# Mutating a nanobody against a PUL domain-containing protein

How do you grip a surface that is part grease and part negative charge? The target, a PUL domain-containing protein from fabids (possibly just one domain of it), offers helices rich in leucine, valine and alanine right beside a run of glutamates. A binder has to cover the first without stranding the second away from water.

Target sequence: MQDYAVLLIEKKDQEDQSQVLSAALVIVEEEILEVDSEFHVLVAIGSLMLDGLVRKIALDLDVEDIAKAAKASKDAKIAEVGVDIELLTKQS

Starting nanobody: QVQLQESGGGLVQAGGSLRLSCAASGRTDSLYMMAWFRQTPGKEREFVAAIGRRKGRPLYADSVKGRLTISRGNAKNTVSLQMNVLKPDDTAVYYCAAAGLEDYYVYMYWGQGTQVTVSS

Predicted starting complex, target first:
């Protein structure tokens, strides 16, 4: 069974990217993560969303809610990446 | 590491229902979510539904909302997918998946898949 790890890693295959995206969205919404872990998972989500097809999938999976929660964070880095994710949701 | 075992696939008539189950075993303490994906021949594997460990809040693809329901099973480290009002388009191999987080890396584990066939 292939384990797949994403930390600021560019993905070549959209199938792999969408699988990791769905996991990242659930984990960051569901779990109480340490600040550094939450930040890096959010950066990975934003990085995956640079691909237009992956971004459409993220929108279908309610990434706008994730961005809204991140923007409300008291941690400045998390709030900043939340703004970045929100901006990506507005690109066509 | 982590093994996933699906069950409950089979042949069903359109409009019918089917319940899939998946059990995770091995090093399951690191799993933060379990999910279902599906794949038809010639297409990419498609996200269906996921459920997280702590809150248990489900996430669904738009294409299945209202017909398919993911829930945690009665046994620890199990999930189910209740499939209602099935259509021939739901015919696919359904894969159980699980994910964990180590340091900053997401790890995915996959079952072998179970065939669901919906006849008209």
């Amino acid at each position: 069974m292939q384990d797949y790890a994403v930390l600021l890693i560019e993905k070549k295959d959209q199938e792999d990217q969408s699988q990791v995206l769905s996991a990242a969205l659930v984990i960051v919404e569901e779990e109480i993560l340490e600040v550094d872990s939450e930040f890096h998972v959010l950066v990975a989500i934003g990085s995956l969303m640079l691909d237009g097809l992956v971004r459409k999938i993220a929108l279908d999976l309610d990434v706008e809610d994730i961005a809204k929660a991140a923007k409300a964070s008291k941690d400045a880095k998390i709030a900043e990446v939340g703004v970045d994710i929100e901006l990506l949701t507005k690109q066509s | 590491q982590v093994q996933l075992q699906e069950s409950g696939g089979g042949l069903v008539q359109a409009g019918g229902s089917l319940r899939l189950s998946c059990a995770a075993s091995g090093r399951t303490d690191s799993l933060y979510m379990m999910a279902w994906f599906r794949q038809t021949p010639g297409k990419e594997r498609e996200f269906v539904a996921a459920i997280g460990r702590r809150k248990g809040r489900p996430l669904y693809a738009d294409s299945v909302k209202g017909r398919l329901t993911i829930s945690r099973g009665n046994a620890k480290n199990t999930v189910s997918l209740q499939m209602n009002v099935l259509k021939p388009d739901d015919t696919a191999v359904y894969y159980c998946a699980a994910a964990g987080l180590e340091d900053y890396y997401v790890y995915m584990y996959w079952g072998q898949g179970t065939q669901v066939t919906v006849s008209s």

All structures and outcomes here come from computation, and none is measured in an assay. Numbering runs sequentially along each chain, not by an antibody scheme.

At the start, the binder's CDR2 meets target Glu29, Glu30 and Glu31. Its CDR1 lies against target Ala23, Val26, Ile27 and Glu31, while CDR3 and the framework add further contacts. Each mutant is built on and compared with the template, meaning the best design so far.

## 1. Y109F

Y109F leaves predicted binding about where it was. This CDR3 position makes no lasting target contact as either tyrosine or phenylalanine, so the hydroxyl has no evident job at the interface. The template stays.

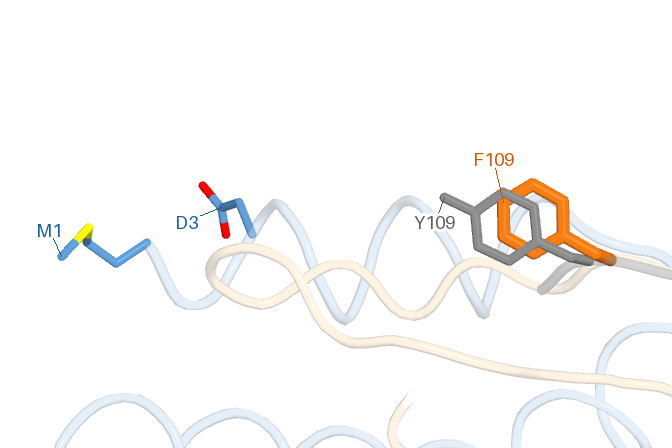
Y109F near target Met1 and Asp3, with the old side chain gray, the new one orange and target residues blue. Here and below, any dashes link polar atoms that lie close in one sampled model; a bond that most other predictions lack is treated as absent in the text.

## 2. L59F+G100D

Mutant L59F+G100D shows greatly enhanced predicted binding. In CDR2, Leu59 reaches only target Leu61, whereas Phe59 also covers Val26 and Glu29. In CDR3, Gly100 grazes target Ile27, and Asp100 has no steady partner.

The binder repositions, and its Tyr32 leaves target Glu31 to lie against Val26 and Ile32 and hydrogen-bond to the Ala23 backbone. The larger ring at 59 plausibly buries more nonpolar surface, but the mutations are not tested separately. Both enter the template.

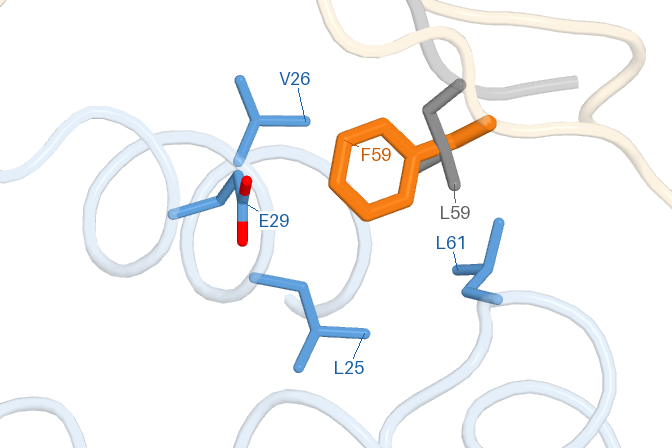
L59F with target Leu25, Val26, Glu29 and Leu61.

## 3. Y105L+Y107N

When Y105L+Y107N is introduced, the modelled complex is weaker. Binder Tyr105 rests on target Leu7, a contact leucine fails to keep, and position 107 has no steady partner before or after. Binder Tyr32 also slips back toward target Glu31. Either CDR3 mutation could be responsible, and neither is kept.

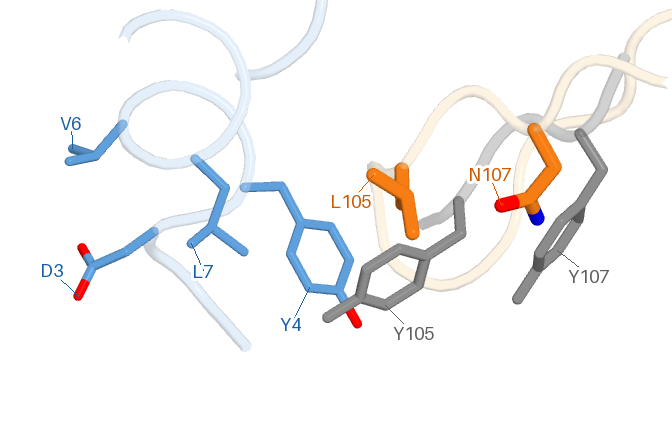
Y105L+Y107N with target Asp3, Tyr4, Val6 and Leu7.

## 4. G52N+Y105I

G52N+Y105I seems to hurt predicted binding badly. CDR2 Gly52 only brushes target Val26 and Glu30, while Asn52 presses on both and hydrogen-bonds to Glu29 and the Val26 backbone. Ile105 keeps just a faint touch on target Leu7.

Meanwhile, binder Tyr32 loses target Ala23 and Val26, and binder Arg54 loses its salt bridge to Glu31. A side chain at 52 may disturb its neighbours, though Ile105 could share the blame. The template stands.

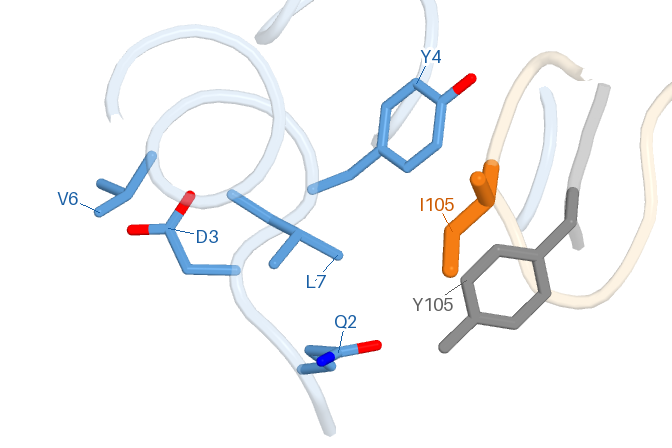
Y105I with target Gln2, Asp3, Tyr4, Val6 and Leu7.

## 5. Y105G

For Y105G, computed binding is tighter. The binder gives up the ring's contact with target Leu7, and Gly105 merely skims Ala23. Elsewhere, binder Met33 gains target Ser22 and binder Arg54 gains Ile32. Perhaps removing the ring lets the loops settle more comfortably. Gly105 joins the template.

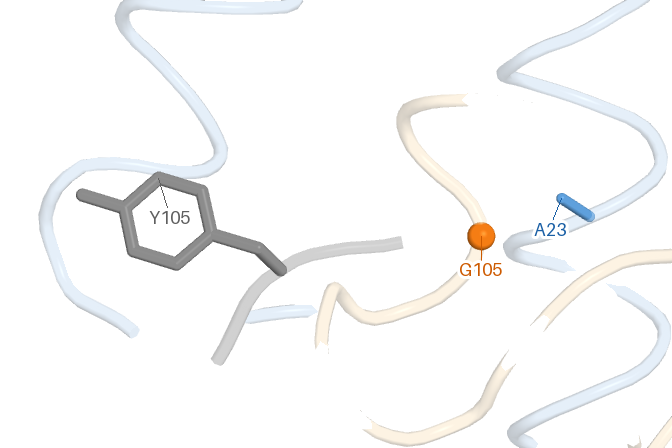
Y105G near target Ala23, with the old binder laid onto the new pose.

## 6. R53W+K55R

With R53W+K55R, predicted binding holds about level. Position 53 of CDR2 hydrogen-bonds to target Glu30 through its backbone, which tryptophan can do as well as arginine. Arg55 keeps the lysine's salt bridges to target Glu29 and Glu31 and adds a hydrogen bond to the Glu29 backbone. Neither mutation is carried forward.

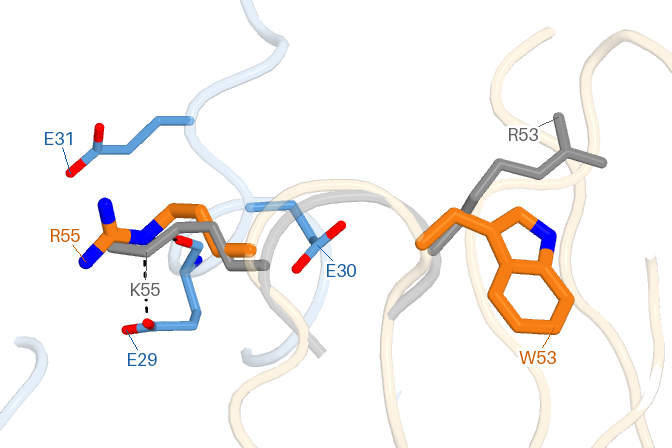
R53W+K55R with target Glu29, Glu30 and Glu31.

## 7. K55R

Mutant K55R shows sharply diminished predicted binding. Here Arg55 bonds to the backbone of target Glu29 but makes neither of the lysine's salt bridges. Binder Arg53 also loses its backbone bond to target Glu30, and binder Tyr32 loses Ile32. Keeping the charge evidently does not guarantee the geometry for pairing it. The template keeps Lys55.

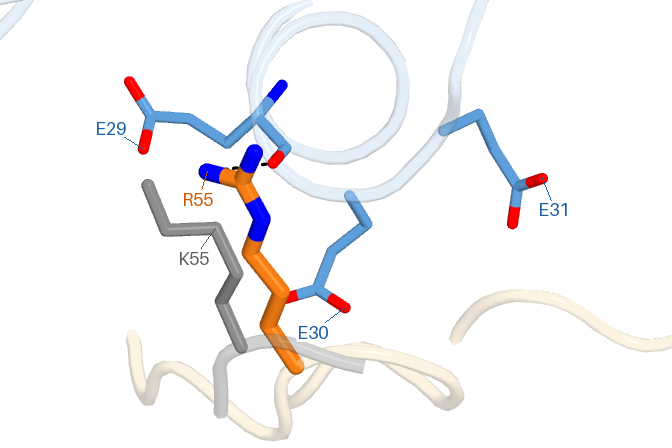
K55R with target Glu29, Glu30 and Glu31.

## 8. K55R+G105L

When K55R+G105L is introduced, the predicted complex is tighter. Arg55 now bridges target Glu29 and Glu31 and bonds to the Glu29 backbone too. Leu105 lies against target Leu8 and Ala24, nonpolar surface that glycine leaves untouched. Binder Tyr107 also engages, contacting target Gln19 and Ala23 and hydrogen-bonding to Ser22.

Only Leu105 separates this mutant from the previous one, so it earns the credit in the Arg55 background, possibly by seating CDR3. Context seems to matter, since leucine finds no partner in mutant 3, which has Asn107 and Lys55. Both mutations enter the template.

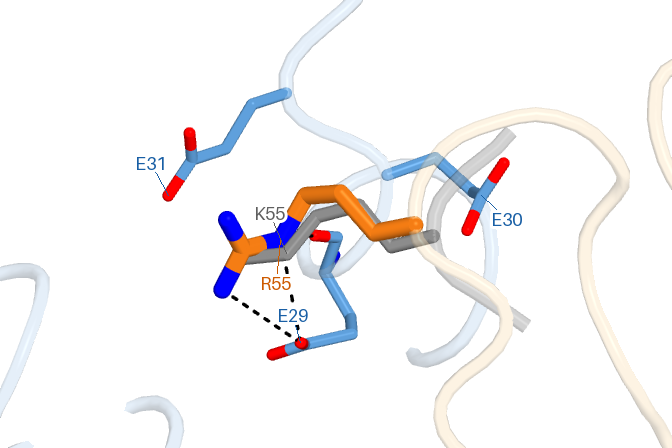
K55R with target Glu29, Glu30 and Glu31.

## 9. Y32R+Y107R

Y32R+Y107R looks very damaging to predicted binding. Arg32 keeps target Ile27 and gains a salt bridge to Glu31, but gives up the tyrosine's hold on Ala23, Val26 and Ile32. Arg107 loses steady contact altogether, and the binder moves. A new ion pair is probably poor compensation for two well-seated rings, and both tyrosines stay.

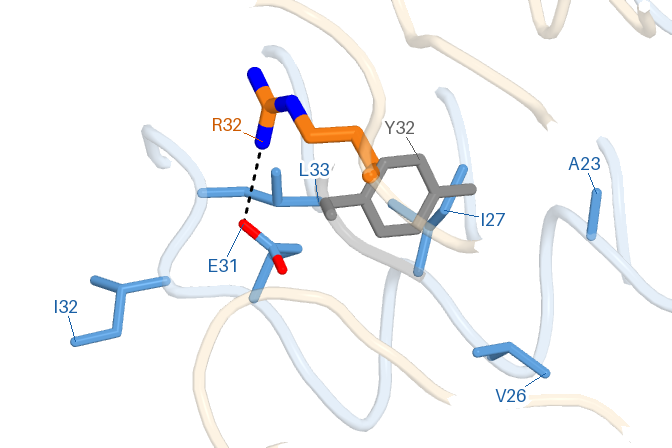
Y32R with target Ala23, Val26, Ile27, Glu31, Ile32 and Leu33.

## 10. Y107F

For Y107F, computed binding is much weaker, and the model cannot place the binder reliably. Phenylalanine lacks the hydroxyl that binder Tyr107 offers to target Ser22. That suggests the hydrogen bond matters, but without a trustworthy structure the mechanism is uncertain. The template is unchanged.

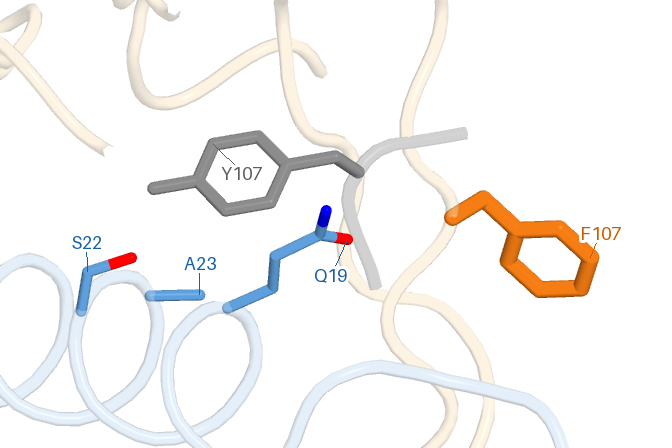
Y107F laid onto the earlier design's pose, with target Gln19, Ser22 and Ala23.

## 11. R55K+F59D

With R55K+F59D, predicted binding worsens greatly. Lys55 keeps the salt bridge to target Glu29 but not Glu31. Asp59 abandons the ring's contacts with target Leu25, Val26 and Glu29 and sits near target Asp62, where like charges should repel. The binder shifts, and its Tyr32 loses its seat. Lysine serves well in earlier templates, so aspartate is the likelier culprit. Neither is kept.

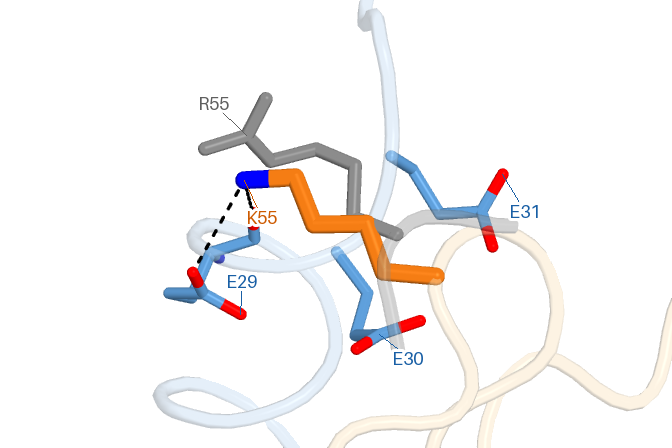
R55K with target Glu29, Glu30 and Glu31.

## 12. Y107N

Mutant Y107N shows strongly diminished predicted binding. Asn107 holds none of the tyrosine's contacts with target Gln19, Ser22 and Ala23, and the binder moves, pulling its Tyr32 off target Ala23, Val26 and Ile32. Together with Y107F, this suggests the position needs both the ring's reach and its hydroxyl. Tyr107 stays.

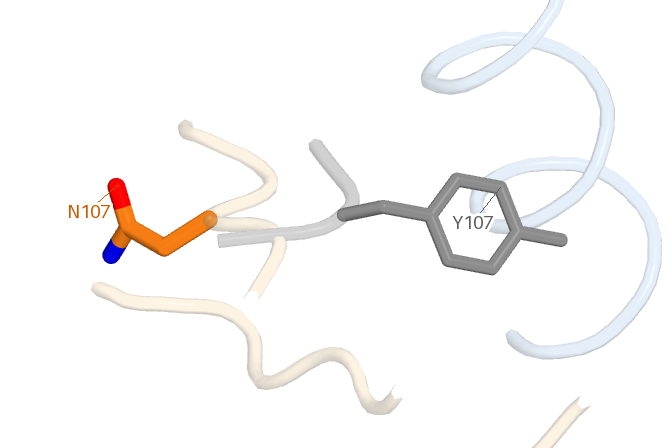
Y107N, with the old binder laid onto the new pose and no target residue close enough to draw.

## 13. Y32L+F59R

When Y32L+F59R is introduced, the modelled complex is far weaker. Leu32 touches target Ile27 and Glu31 but misses Val26 and Ile32, and has no hydroxyl for the Ala23 backbone. Arg59 forms a salt bridge with target Glu29 and bonds to the Leu61 backbone, but leaves Leu25 and Val26.

The binder shifts, and its Arg54 and Arg55 lose their salt bridges to target Glu31. Again, new polar contacts do not seem to replace aromatic packing. The template stands.

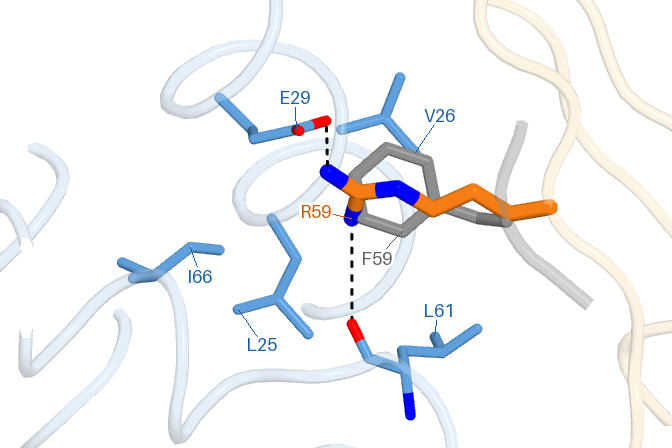
F59R with target Leu25, Val26, Glu29, Leu61 and Ile66.

## 14. R55M+L105Q

R55M+L105Q appears to hurt predicted binding severely. Met55 retains the contacts with target Glu30, but being neutral it cannot form salt bridges to Glu29 or Glu31. Gln105 trades target Leu8 and Ala24 for Leu7, and binder Tyr32 is displaced as the complex rearranges. Either change could explain the drop, and both are discarded.

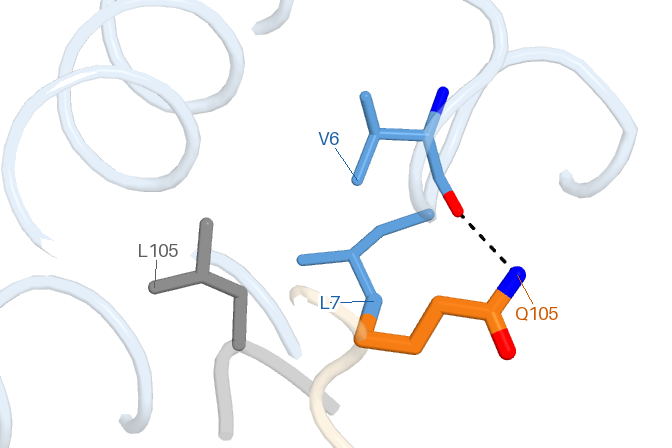
L105Q with target Val6 and Leu7, the old binder laid onto the new pose.

## 15. F59L+L105Q

For F59L+L105Q, computed binding is much weaker. Leu59 reaches only target Leu61, as it does at the start. Gln105 touches target Leu7 and Leu8 but not Ala24, and its amide is a poor chemical match for these side chains. The binder shifts and its Tyr32 again loses its seat. The two effects cannot be separated, and the template stays.

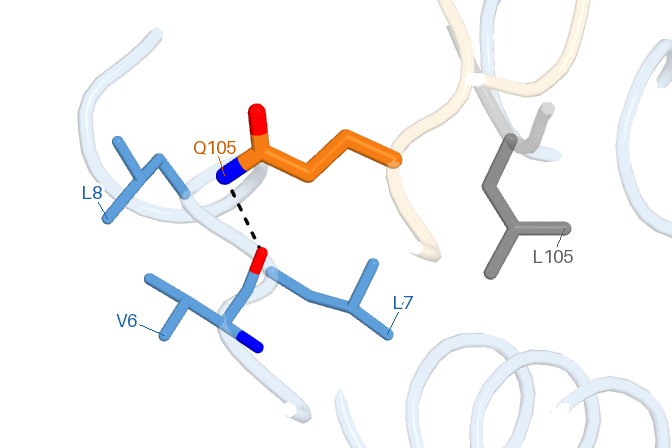
L105Q with target Val6, Leu7 and Leu8, the old binder laid onto the new pose.

## 16. G52W

With G52W, predicted binding falls steeply. Trp52 makes far more contact than glycine, lying against target Leu25, Val26 and Glu30 and hydrogen-bonding to Glu29. But the binder is displaced, with its Tyr32 leaving target Ile27 and Ile32 for Gln19 and Ser22. The indole probably acts as a wedge where the chains need to sit close. Gly52 stays.

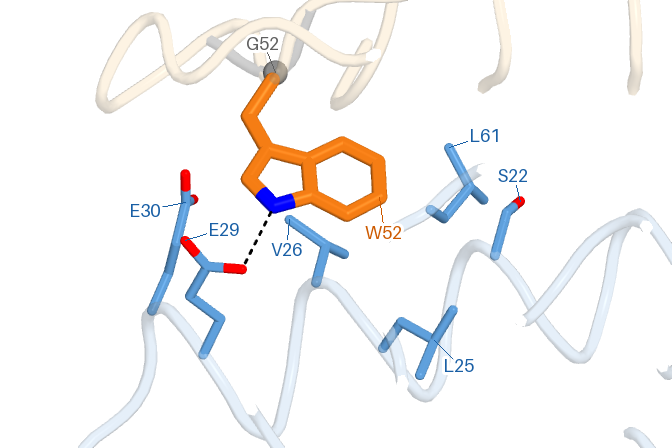
G52W with target Ser22, Leu25, Val26, Glu29, Glu30 and Leu61, the old binder laid onto the new pose.

## 17. G52Q+Y104R

Mutant G52Q+Y104R shows greatly diminished predicted binding, with no dependable structure to inspect. In the template, CDR3 Tyr104 covers target Ile27, Leu33 and Val41, an unwelcoming patch for a charge. Gln52 may also crowd the interface. Both explanations are guesses from the template, which remains unchanged.

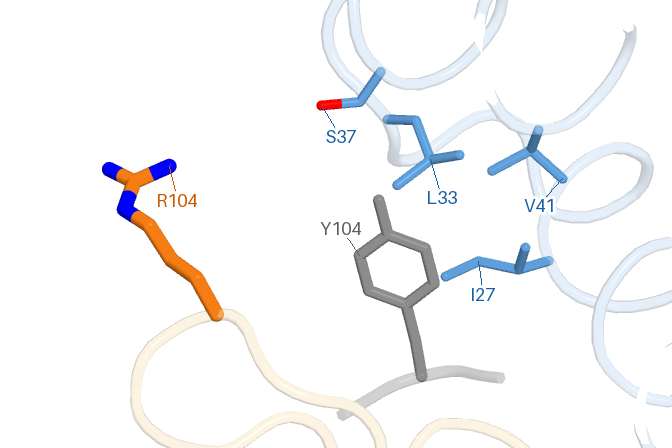
Y104R laid onto the earlier design's pose, with target Ile27, Leu33, Ser37 and Val41.

## What this target wants from a binder

The best design is mutant 8, which differs from the start by K55R+L59F+G100D+Y105L. Its predicted binding is far better than the start's, and its interface is modelled with confidence.

Final sequence: QVQLQESGGGLVQAGGSLRLSCAASGRTDSLYMMAWFRQTPGKEREFVAAIGRRRGRPFYADSVKGRLTISRGNAKNTVSLQMNVLKPDDTAVYYCAAADLEDYLVYMYWGQGTQVTVSS

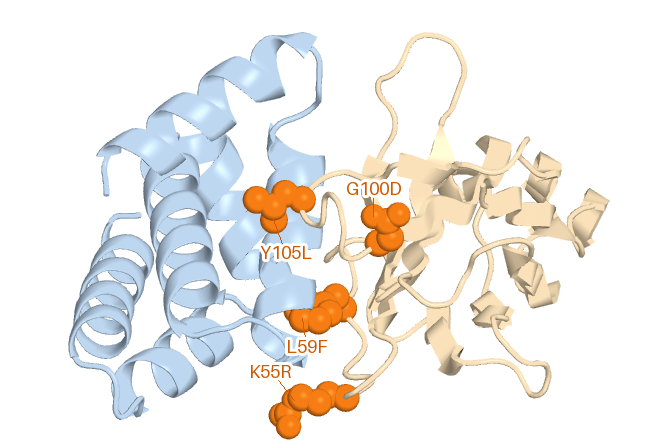
The final complex, with the target pale blue, the binder pale orange and side chains that differ from the start as orange spheres.

The predictions favor aromatic cover over the target's nonpolar surface. Binder Tyr32 covers target Val26, Ile27 and Ile32, Phe59 covers Leu25 and Val26, and Tyr104 covers Ile27, Leu33 and Val41, although none of the three is mutated alone. Binder Tyr107 has the most direct support, apparently needing its ring against target Gln19 and Ala23 and its hydroxyl at Ser22. Beside it, and paired with Arg55, leucine at 105 suits target Leu8 and Ala24.

At the acidic edge, they favor a CDR2 whose backbone hydrogen-bonds to target Glu30, with basic residues at 54 and 55 positioned to pair with Glu29 and Glu31. Whether lysine or arginine suits 55 depends on the rest of the binder. Glycine is preferred at 52, where every side chain tried belongs to a much weaker prediction.

They disfavor bulk at 52, charges in place of the interface rings, and mutants that unseat binder Tyr32, even when the mutated residue itself gains contacts.